Mutational analysis of a nanobody against a halobacterial DUF7124 protein

The surface covered by the nanobody, on a DUF7124 domain-containing protein from Halobacteria, consisted mainly of helices and adjoining loops, with hydrophobic side chains lying among many acidic ones. All structures and binding effects described here were computed, and none was measured.

Target sequence: MSITGGSDGGEMTLAFSLAAIERLADPKAALEDARQWSRHVGVVDHDRSGVERVVEAHDLPQDYDLGDLDIWLALEGIRDDADTPRYVYVATTEDDRRPADFLDWEFQLVGDAAERAGWPLAEDDEE

Starting nanobody sequence: EVQLVESGGGVVQPGGSLRLSCAASGFTFSLSTMYWYRQAAGIERELIASISSGGSTRYVDSVKGRFTISRDNSENTMYLQMNSLRAEDTGLYYCAAFDPEVRNFRTGMFAYWGQGTLVTVSS

The predicted pose of the binder on its target:
Amino acid sequence: MSITGGSDGGEMTLAFSLAAIERLADPKAALEDARQWSRHVGVVDHDRSGVERVVEAHDLPQDYDLGDLDIWLALEGIRDDADTPRYVYVATTEDDRRPADFLDWEFQLVGDAAERAGWPLAEDDEE
Amino acid sequence: EVQLVESGGGVVQPGGSLRLSCAASGFTFSLSTMYWYRQAAGIERELIASISSGGSTRYVDSVKGRFTISRDNSENTMYLQMNSLRAEDTGLYYCAAFDPEVRNFRTGMFAYWGQGTLVTVSS
Repeated sequence: MSITGGSDGGEMTLAFSLAAIERLADPKAALEDARQWSRHVGVVDHDRSGVERVVEAHDLPQDYDLGDLDIWLALEGIRDDADTPRYVYVATTEDDRRPADFLDWEFQLVGDAAERAGWPLAEDDEE
Repeated sequence: EVQLVESGGGVVQPGGSLRLSCAASGFTFSLSTMYWYRQAAGIERELIASISSGGSTRYVDSVKGRFTISRDNSENTMYLQMNSLRAEDTGLYYCAAFDPEVRNFRTGMFAYWGQGTLVTVSS
């Protein structure tokens, strides 16, 4: 299924890891674009202070106030409450797939999601 | 007051079995999803199994087929039967609960945690 919503319409719940945000050239523009077809958009990570700093620094859309939850219970809690037909977790490594698979979230690597959505990636120095 | 109390941990040889219990009070157990986590030394704790209020179970691949989560709503107790234990199963095992009636993701969400019970699988 495409992250862009395609024939499923704009009723998606979308979560990005902090590392995924760092891979986007313009994360604010990307998340604002995603909000046009996702009902809920935001950043989830175990590093709460890191999430707060990034959201404030880039003025990111952020629908999730996760309290003290780790990534596992954060994804569970969002899914339990959000009531949308799709749940997509965007992150940077295949190991990040484990929480998504366990909690029945669709998983996408940020490179794949960005390509499908037309979001530019941040320029790497060599990689 | 919410309380989650694990018991049943101990020292066991590889290939052995243990049964963990999580006794719960202070919330509506029968309506809550319950979770088992484990934490090995030097790493973040990870979710390994869950059981919904209706009894549906989920497992991470590393324990699937070896561990069985169950619940007894009349006793407000969740269990983890661990068979074919391996050295990598060594760690502190926690139960957790998420009460969906307390908060939503827009205003803050919190989990209840037990204190943990230690499982040591030594060769």

Residues are numbered sequentially along each chain, without an antibody numbering scheme. In the starting model, the binder's CDR3 lay across target H40 and the stretch from D63 to A82, while CDR2 reached target F102, L103 and D104. CDR1 and framework residues added contacts around target D70, W72, L73 and E76. Each mutant was built on and compared with the baseline, the best design up to that point.

1. The predicted effect of F110→L on binding, judged against the starting design, was an improvement. In CDR3, phenylalanine had rested against target G67 and D68, whereas leucine made no persistent contact, and the backbone hydrogen bond between binder G108 and target D65 also disappeared. These losses did not explain the gain. The mutant became the baseline.

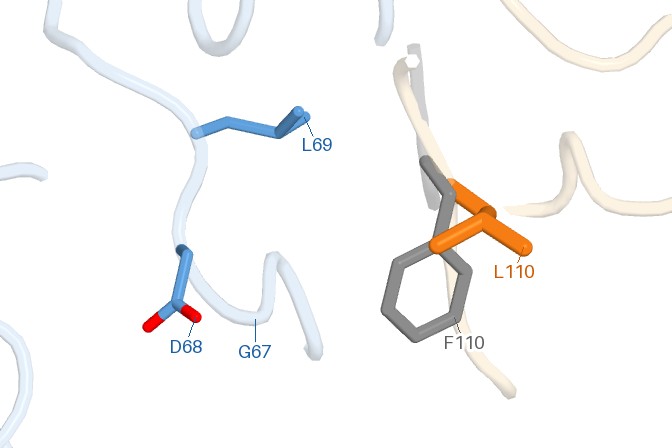
F110→L beside target G67, D68 and L69, with the old side chain in gray, the new one in orange and target residues in blue. In every panel, a dashed line is a polar contact in that particular model; a bond that most other predictions lack is treated as absent in the text.

2. Calculations indicated that R58→S strongly disfavored complex formation. This CDR2 arginine had lain against target F102, hydrogen-bonded to its backbone and formed a salt bridge with target D104. The mutant could not be placed reliably on the target, perhaps because serine was too short to cover the F102 ring. Arginine was retained.

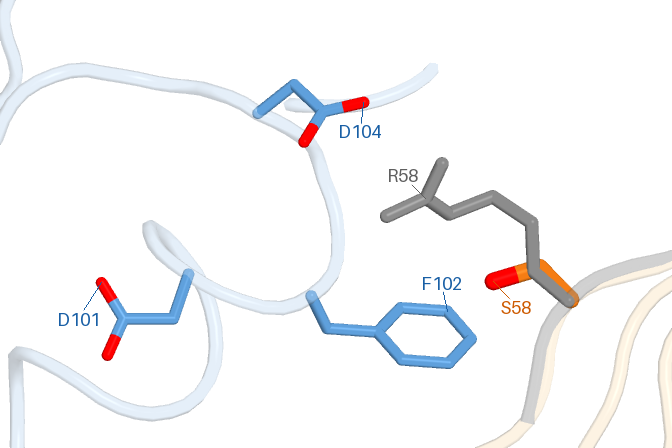
R58→S, superimposed on the earlier design's pose, with target D101, F102 and D104.

3. For the paired CDR3 mutations F98→S and N104→D, the computed consequence was a large loss of binding. Binder F98 had covered target L69, L73 and G77, while N104 only grazed target D81. No dependable bound arrangement emerged, and the pair was discarded. Removing hydrophobic bulk or adding negative charge near D81 could each have been responsible.

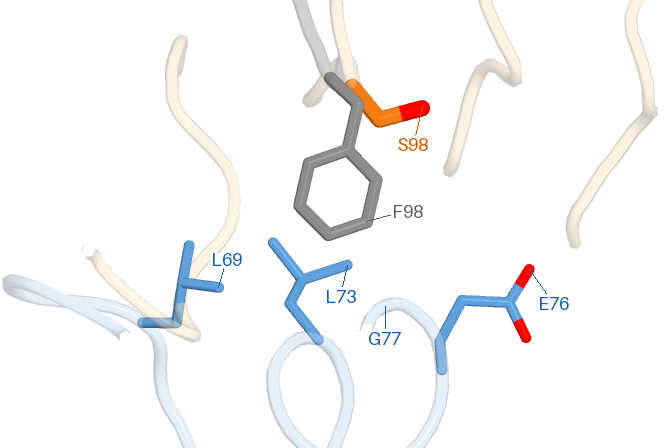
F98→S, superimposed on the earlier design's pose, with target L69, L73, E76 and G77.

4. Versus the baseline, the R58→K mutant was predicted to be about as good a binder. Lysine preserved the contact with target F102 and the salt bridge with target D104, but gave up the hydrogen bond to the F102 backbone, which therefore appeared dispensable. The baseline was unchanged.

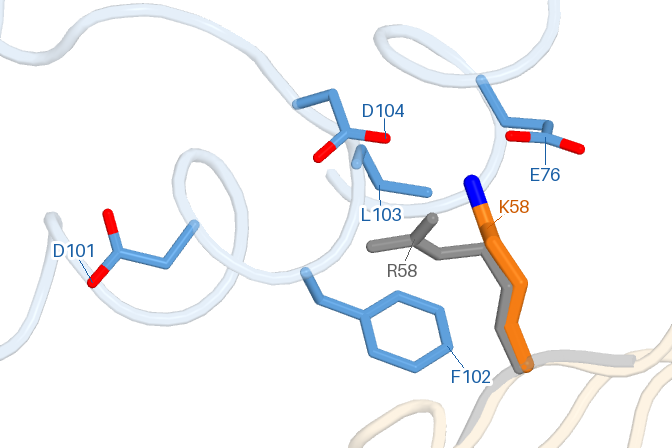
R58→K with target E76, D101, F102, L103 and D104.

5. The N104→S mutation was essentially neutral with respect to modelled affinity. Asparagine had only brushed target D81, and serine made similarly marginal contact with target D65 and D81, suggesting that the amide contributed little. The mutation was not carried forward.

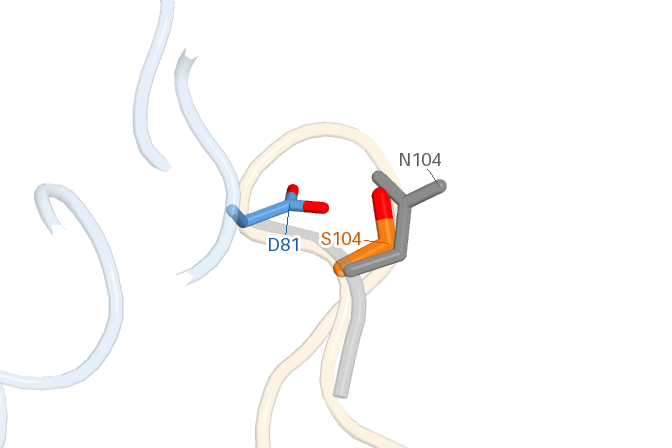
N104→S beside target D81.

6. With F105→N included, the binder was expected to fall far short of the baseline. The CDR3 phenylalanine had nestled among target H40, Y64, I78, D81 and A82, with its backbone hydrogen-bonded to target D65 and D81. The mutant had no well-defined binding mode and was set aside. A small polar amide probably could not fill the space occupied by the ring.

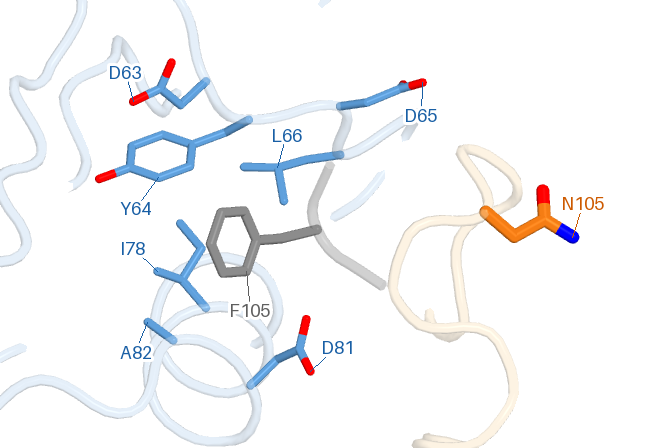
F105→N, superimposed on the earlier design's pose, with target D63, Y64, D65, L66, I78, D81 and A82.

7. The effect of R106→L on computed binding was a large reduction. This CDR3 arginine had hydrogen-bonded to target H40 in the baseline and had also paired with target D63 in the starting model. Leucine offered neither a side-chain donor nor a charge, which may explain why no convincing complex was obtained. Arginine stayed.

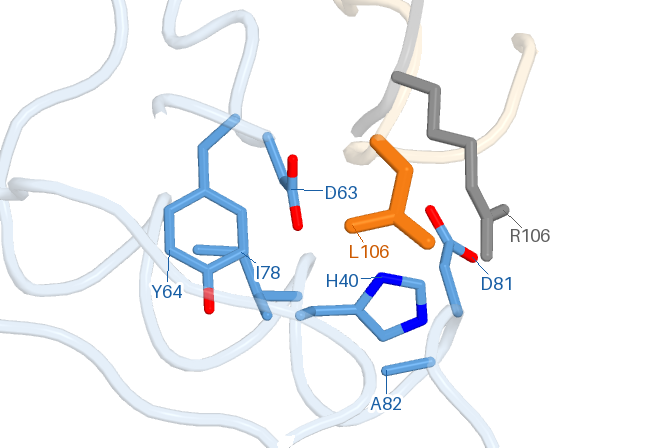
R106→L with target H40, D63, Y64, I78, D81 and A82.

8. Calculations indicated that F98→Y disfavored complex formation. Tyrosine kept the packing against target L69, L73 and G77 and added hydrogen bonds to the backbone of L73 and G77. Those bonds may not have repaid the cost of stripping water from a hydroxyl at a largely nonpolar patch. The mutant was dropped.

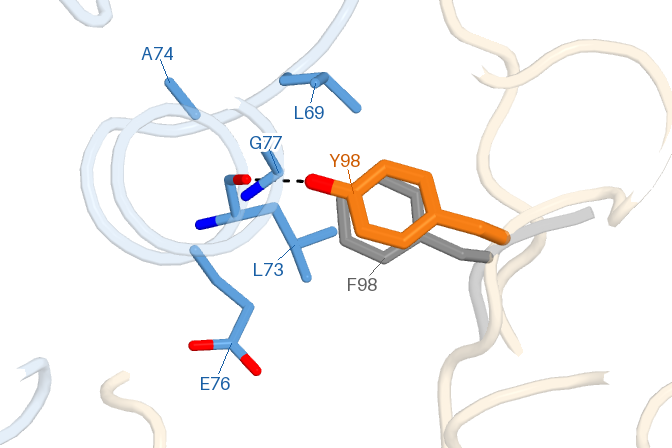
F98→Y with target L69, L73, A74, E76 and G77.

9. For F105→Q together with M109→I, the predicted consequence was a large loss of binding. In the baseline's CDR3, F105 had occupied the site around target Y64 and I78, and M109 had lain on target L69 and G77. The mutant's placement was too uncertain to interpret, and it was rejected. Loss of the ring was the likelier cause, given F105→N, although this mutant did not separate the mutations.

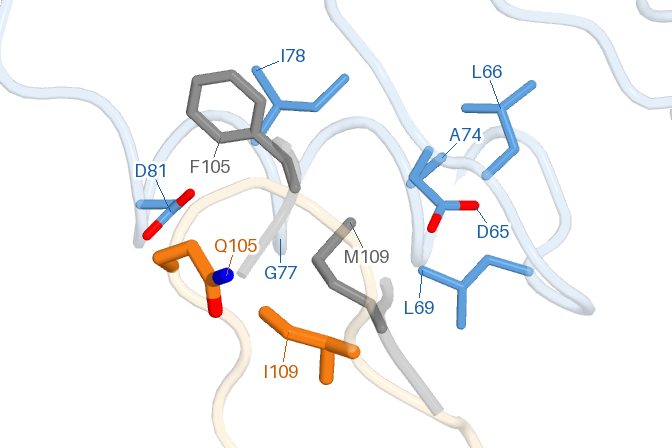
M109→I and F105→Q with target D65, L66, L69, A74, G77, I78 and D81.

10. Versus the baseline, the mutant combining R58→Y and F98→L was predicted to be the stronger binder. Tyrosine gave up arginine's salt bridge and hydrogen bond but packed against target W72 and R98 as well as F102. Leucine remained on target L69 and L73 and touched E76 in place of G77. Target F102 exchanged binder L47 and V60 for T33 and S50, and binder Y35 gained contact with target W72. Better packing around the target's aromatic residues was a plausible cause, but neither mutation could be credited alone. Both entered the baseline.

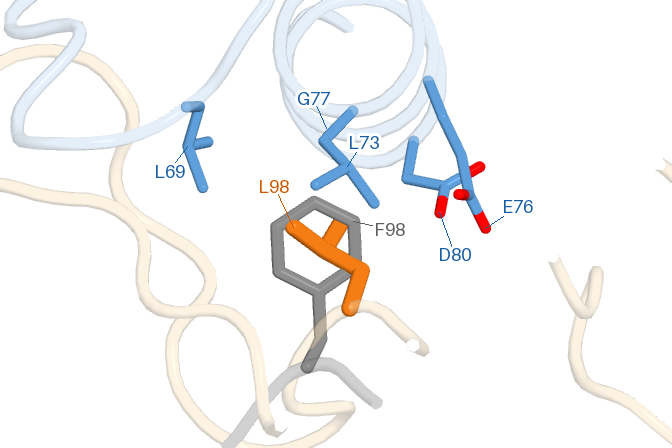
F98→L with target L69, L73, E76, G77 and D80.

11. The F105→Y mutation reduced predicted affinity. Tyrosine hydrogen-bonded to target H40 and kept the backbone bond to D65, but lost the packing against D63, I78 and A82 and the backbone bond to D81. Binder R106 also lost its bond to H40. The hydroxyl may have drawn the ring out of position and competed with that arginine, and the mutation was not adopted.

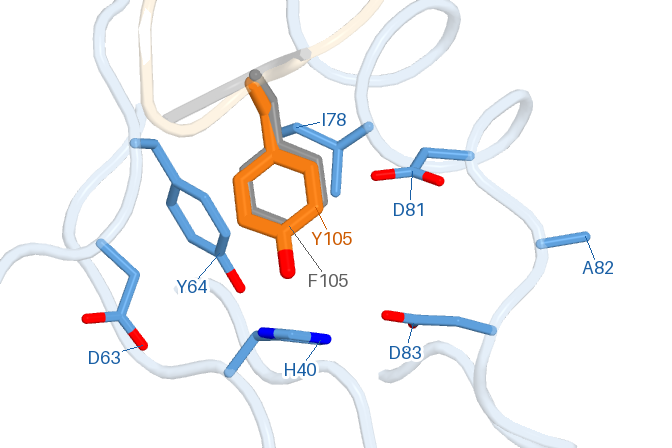
F105→Y with target H40, D63, Y64, I78, D81, A82 and D83.

12. With F105→Q alone, the binder was expected to underperform the baseline by a wide margin. Glutamine maintained none of phenylalanine's packing or backbone hydrogen bonds, and binder R106 again lost its bond to target H40. This suggested that the ring also held the neighboring part of CDR3 in place. Phenylalanine was retained.

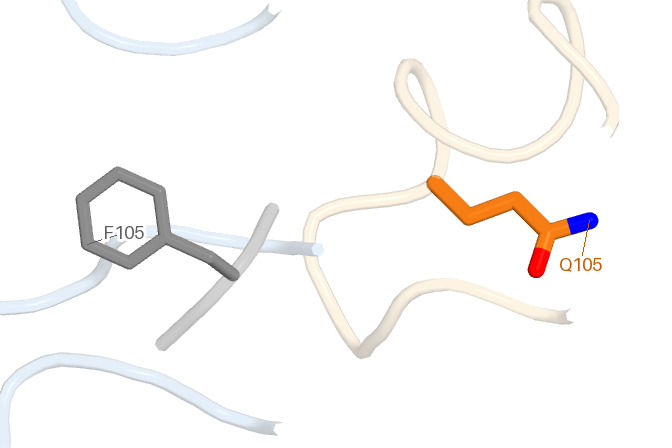
F105→Q, with the earlier binder superimposed on the new pose and no target residue near enough to draw.

13. The modelled effect of M109→I on binding, judged against the baseline, was roughly neutral. Isoleucine kept the contacts with target L69 and G77 but not I78, while binder R103 gained packing against target D81 and binder N104 a backbone hydrogen bond to it. These changes may have offset one another. Although the baseline now differed, the result further implicated F105→Q in mutant 9. Methionine remained.

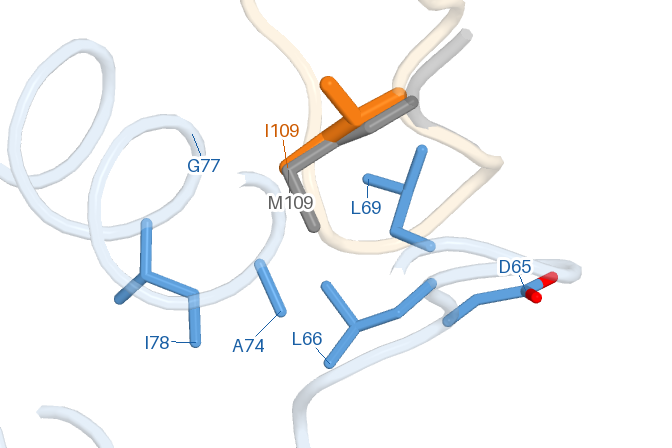
M109→I with target D65, L66, L69, A74, G77 and I78.

14. Calculations indicated that S52→N combined with N104→R disfavored complex formation. In CDR2, serine had sat against target F102, which asparagine scarcely reached. In CDR3, arginine merely skimmed target D81, as asparagine had, and formed no salt bridge despite its charge. Poorer packing at F102 may have been the cause, but neither mutation was tested alone. Neither was kept.

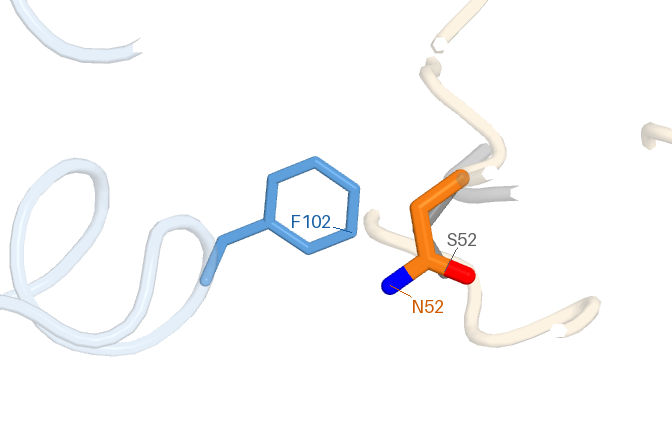
S52→N beside target F102.

15. For R103→K, the computed consequence for binding was no appreciable difference. Both side chains made only glancing contact with target D81, so exchanging one positive residue for another at this peripheral CDR3 position presumably altered little. The baseline stood.

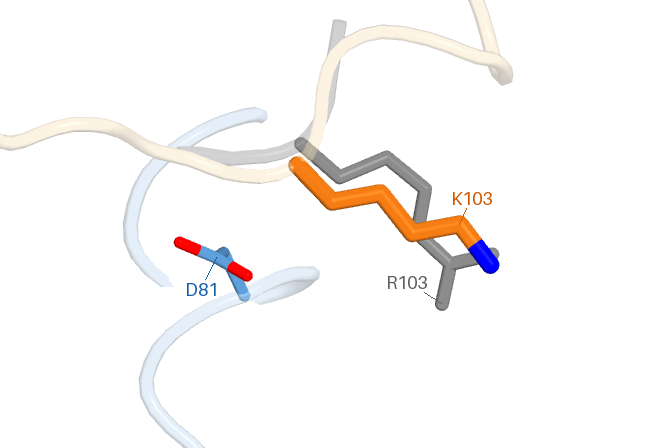
R103→K beside target D81.

16. Versus the baseline, the T107→K mutant was predicted to bind about equally well. Like threonine at this CDR3 position, lysine hardly engaged target D65, and an opposite charge nearby was apparently not enough to create a useful ion pair. Threonine was kept.

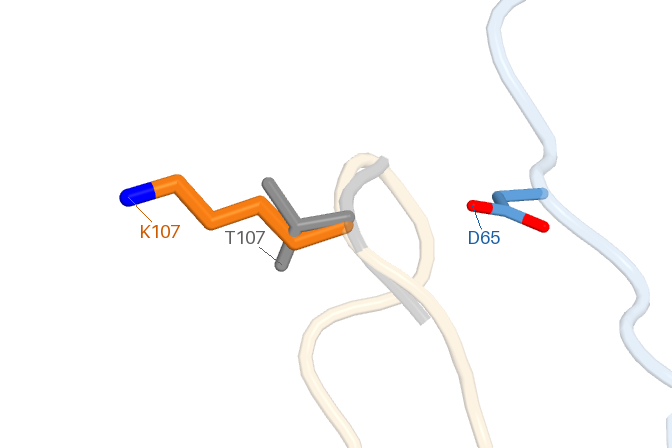
T107→K beside target D65.

The best design overall was mutant 10, which carried F110→L, R58→Y and F98→L. It was predicted to bind far better than the starting nanobody, although its interface was modelled with only moderate confidence.

Final nanobody sequence: EVQLVESGGGVVQPGGSLRLSCAASGFTFSLSTMYWYRQAAGIERELIASISSGGSTYYVDSVKGRFTISRDNSENTMYLQMNSLRAEDTGLYYCAALDPEVRNFRTGMLAYWGQGTLVTVSS

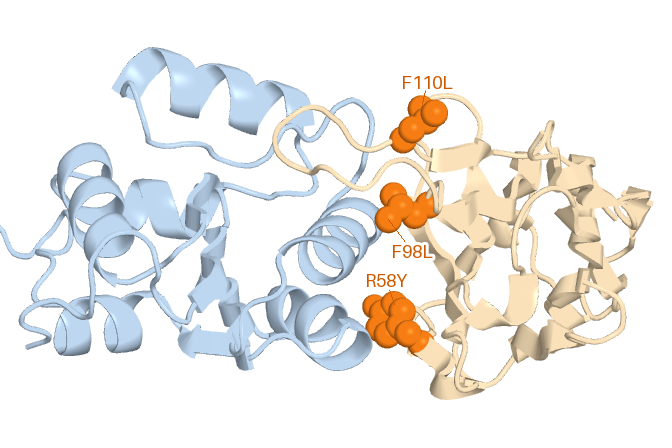
The final complex, with the target in pale blue, the binder in pale orange and the side chains changed by R58→Y, F98→L and F110→L as orange spheres.

Taken together, the predictions favored a CDR3 anchored by phenylalanine at position 105, set among target H40, Y64, I78 and A82, with arginine at 106 reaching target H40 and D63. Over the target's L69 and L73 patch they favored nonpolar side chains: leucine or phenylalanine at binder position 98, and methionine or isoleucine at 109. Position 58 appeared to need enough size to cover target F102. Arginine or lysine served, and the best design had tyrosine there alongside L98, with the small binder residues T33, S50 and S52 also against F102. Binder Y35 and Y37 hydrogen-bonded to target E76 and D70, respectively, but were never varied.

Leucine was preferred to phenylalanine at binder position 110, while 103, 104 and 107 tolerated the single mutations tried. Despite the target's acidity, mutants that added positive charge at the rim brought no predicted gain. The predictions argued against shortening binder residue 58 to serine, replacing R106 with leucine, adding a hydroxyl to the ring at 98 or 105, and exchanging F105 for a polar amide.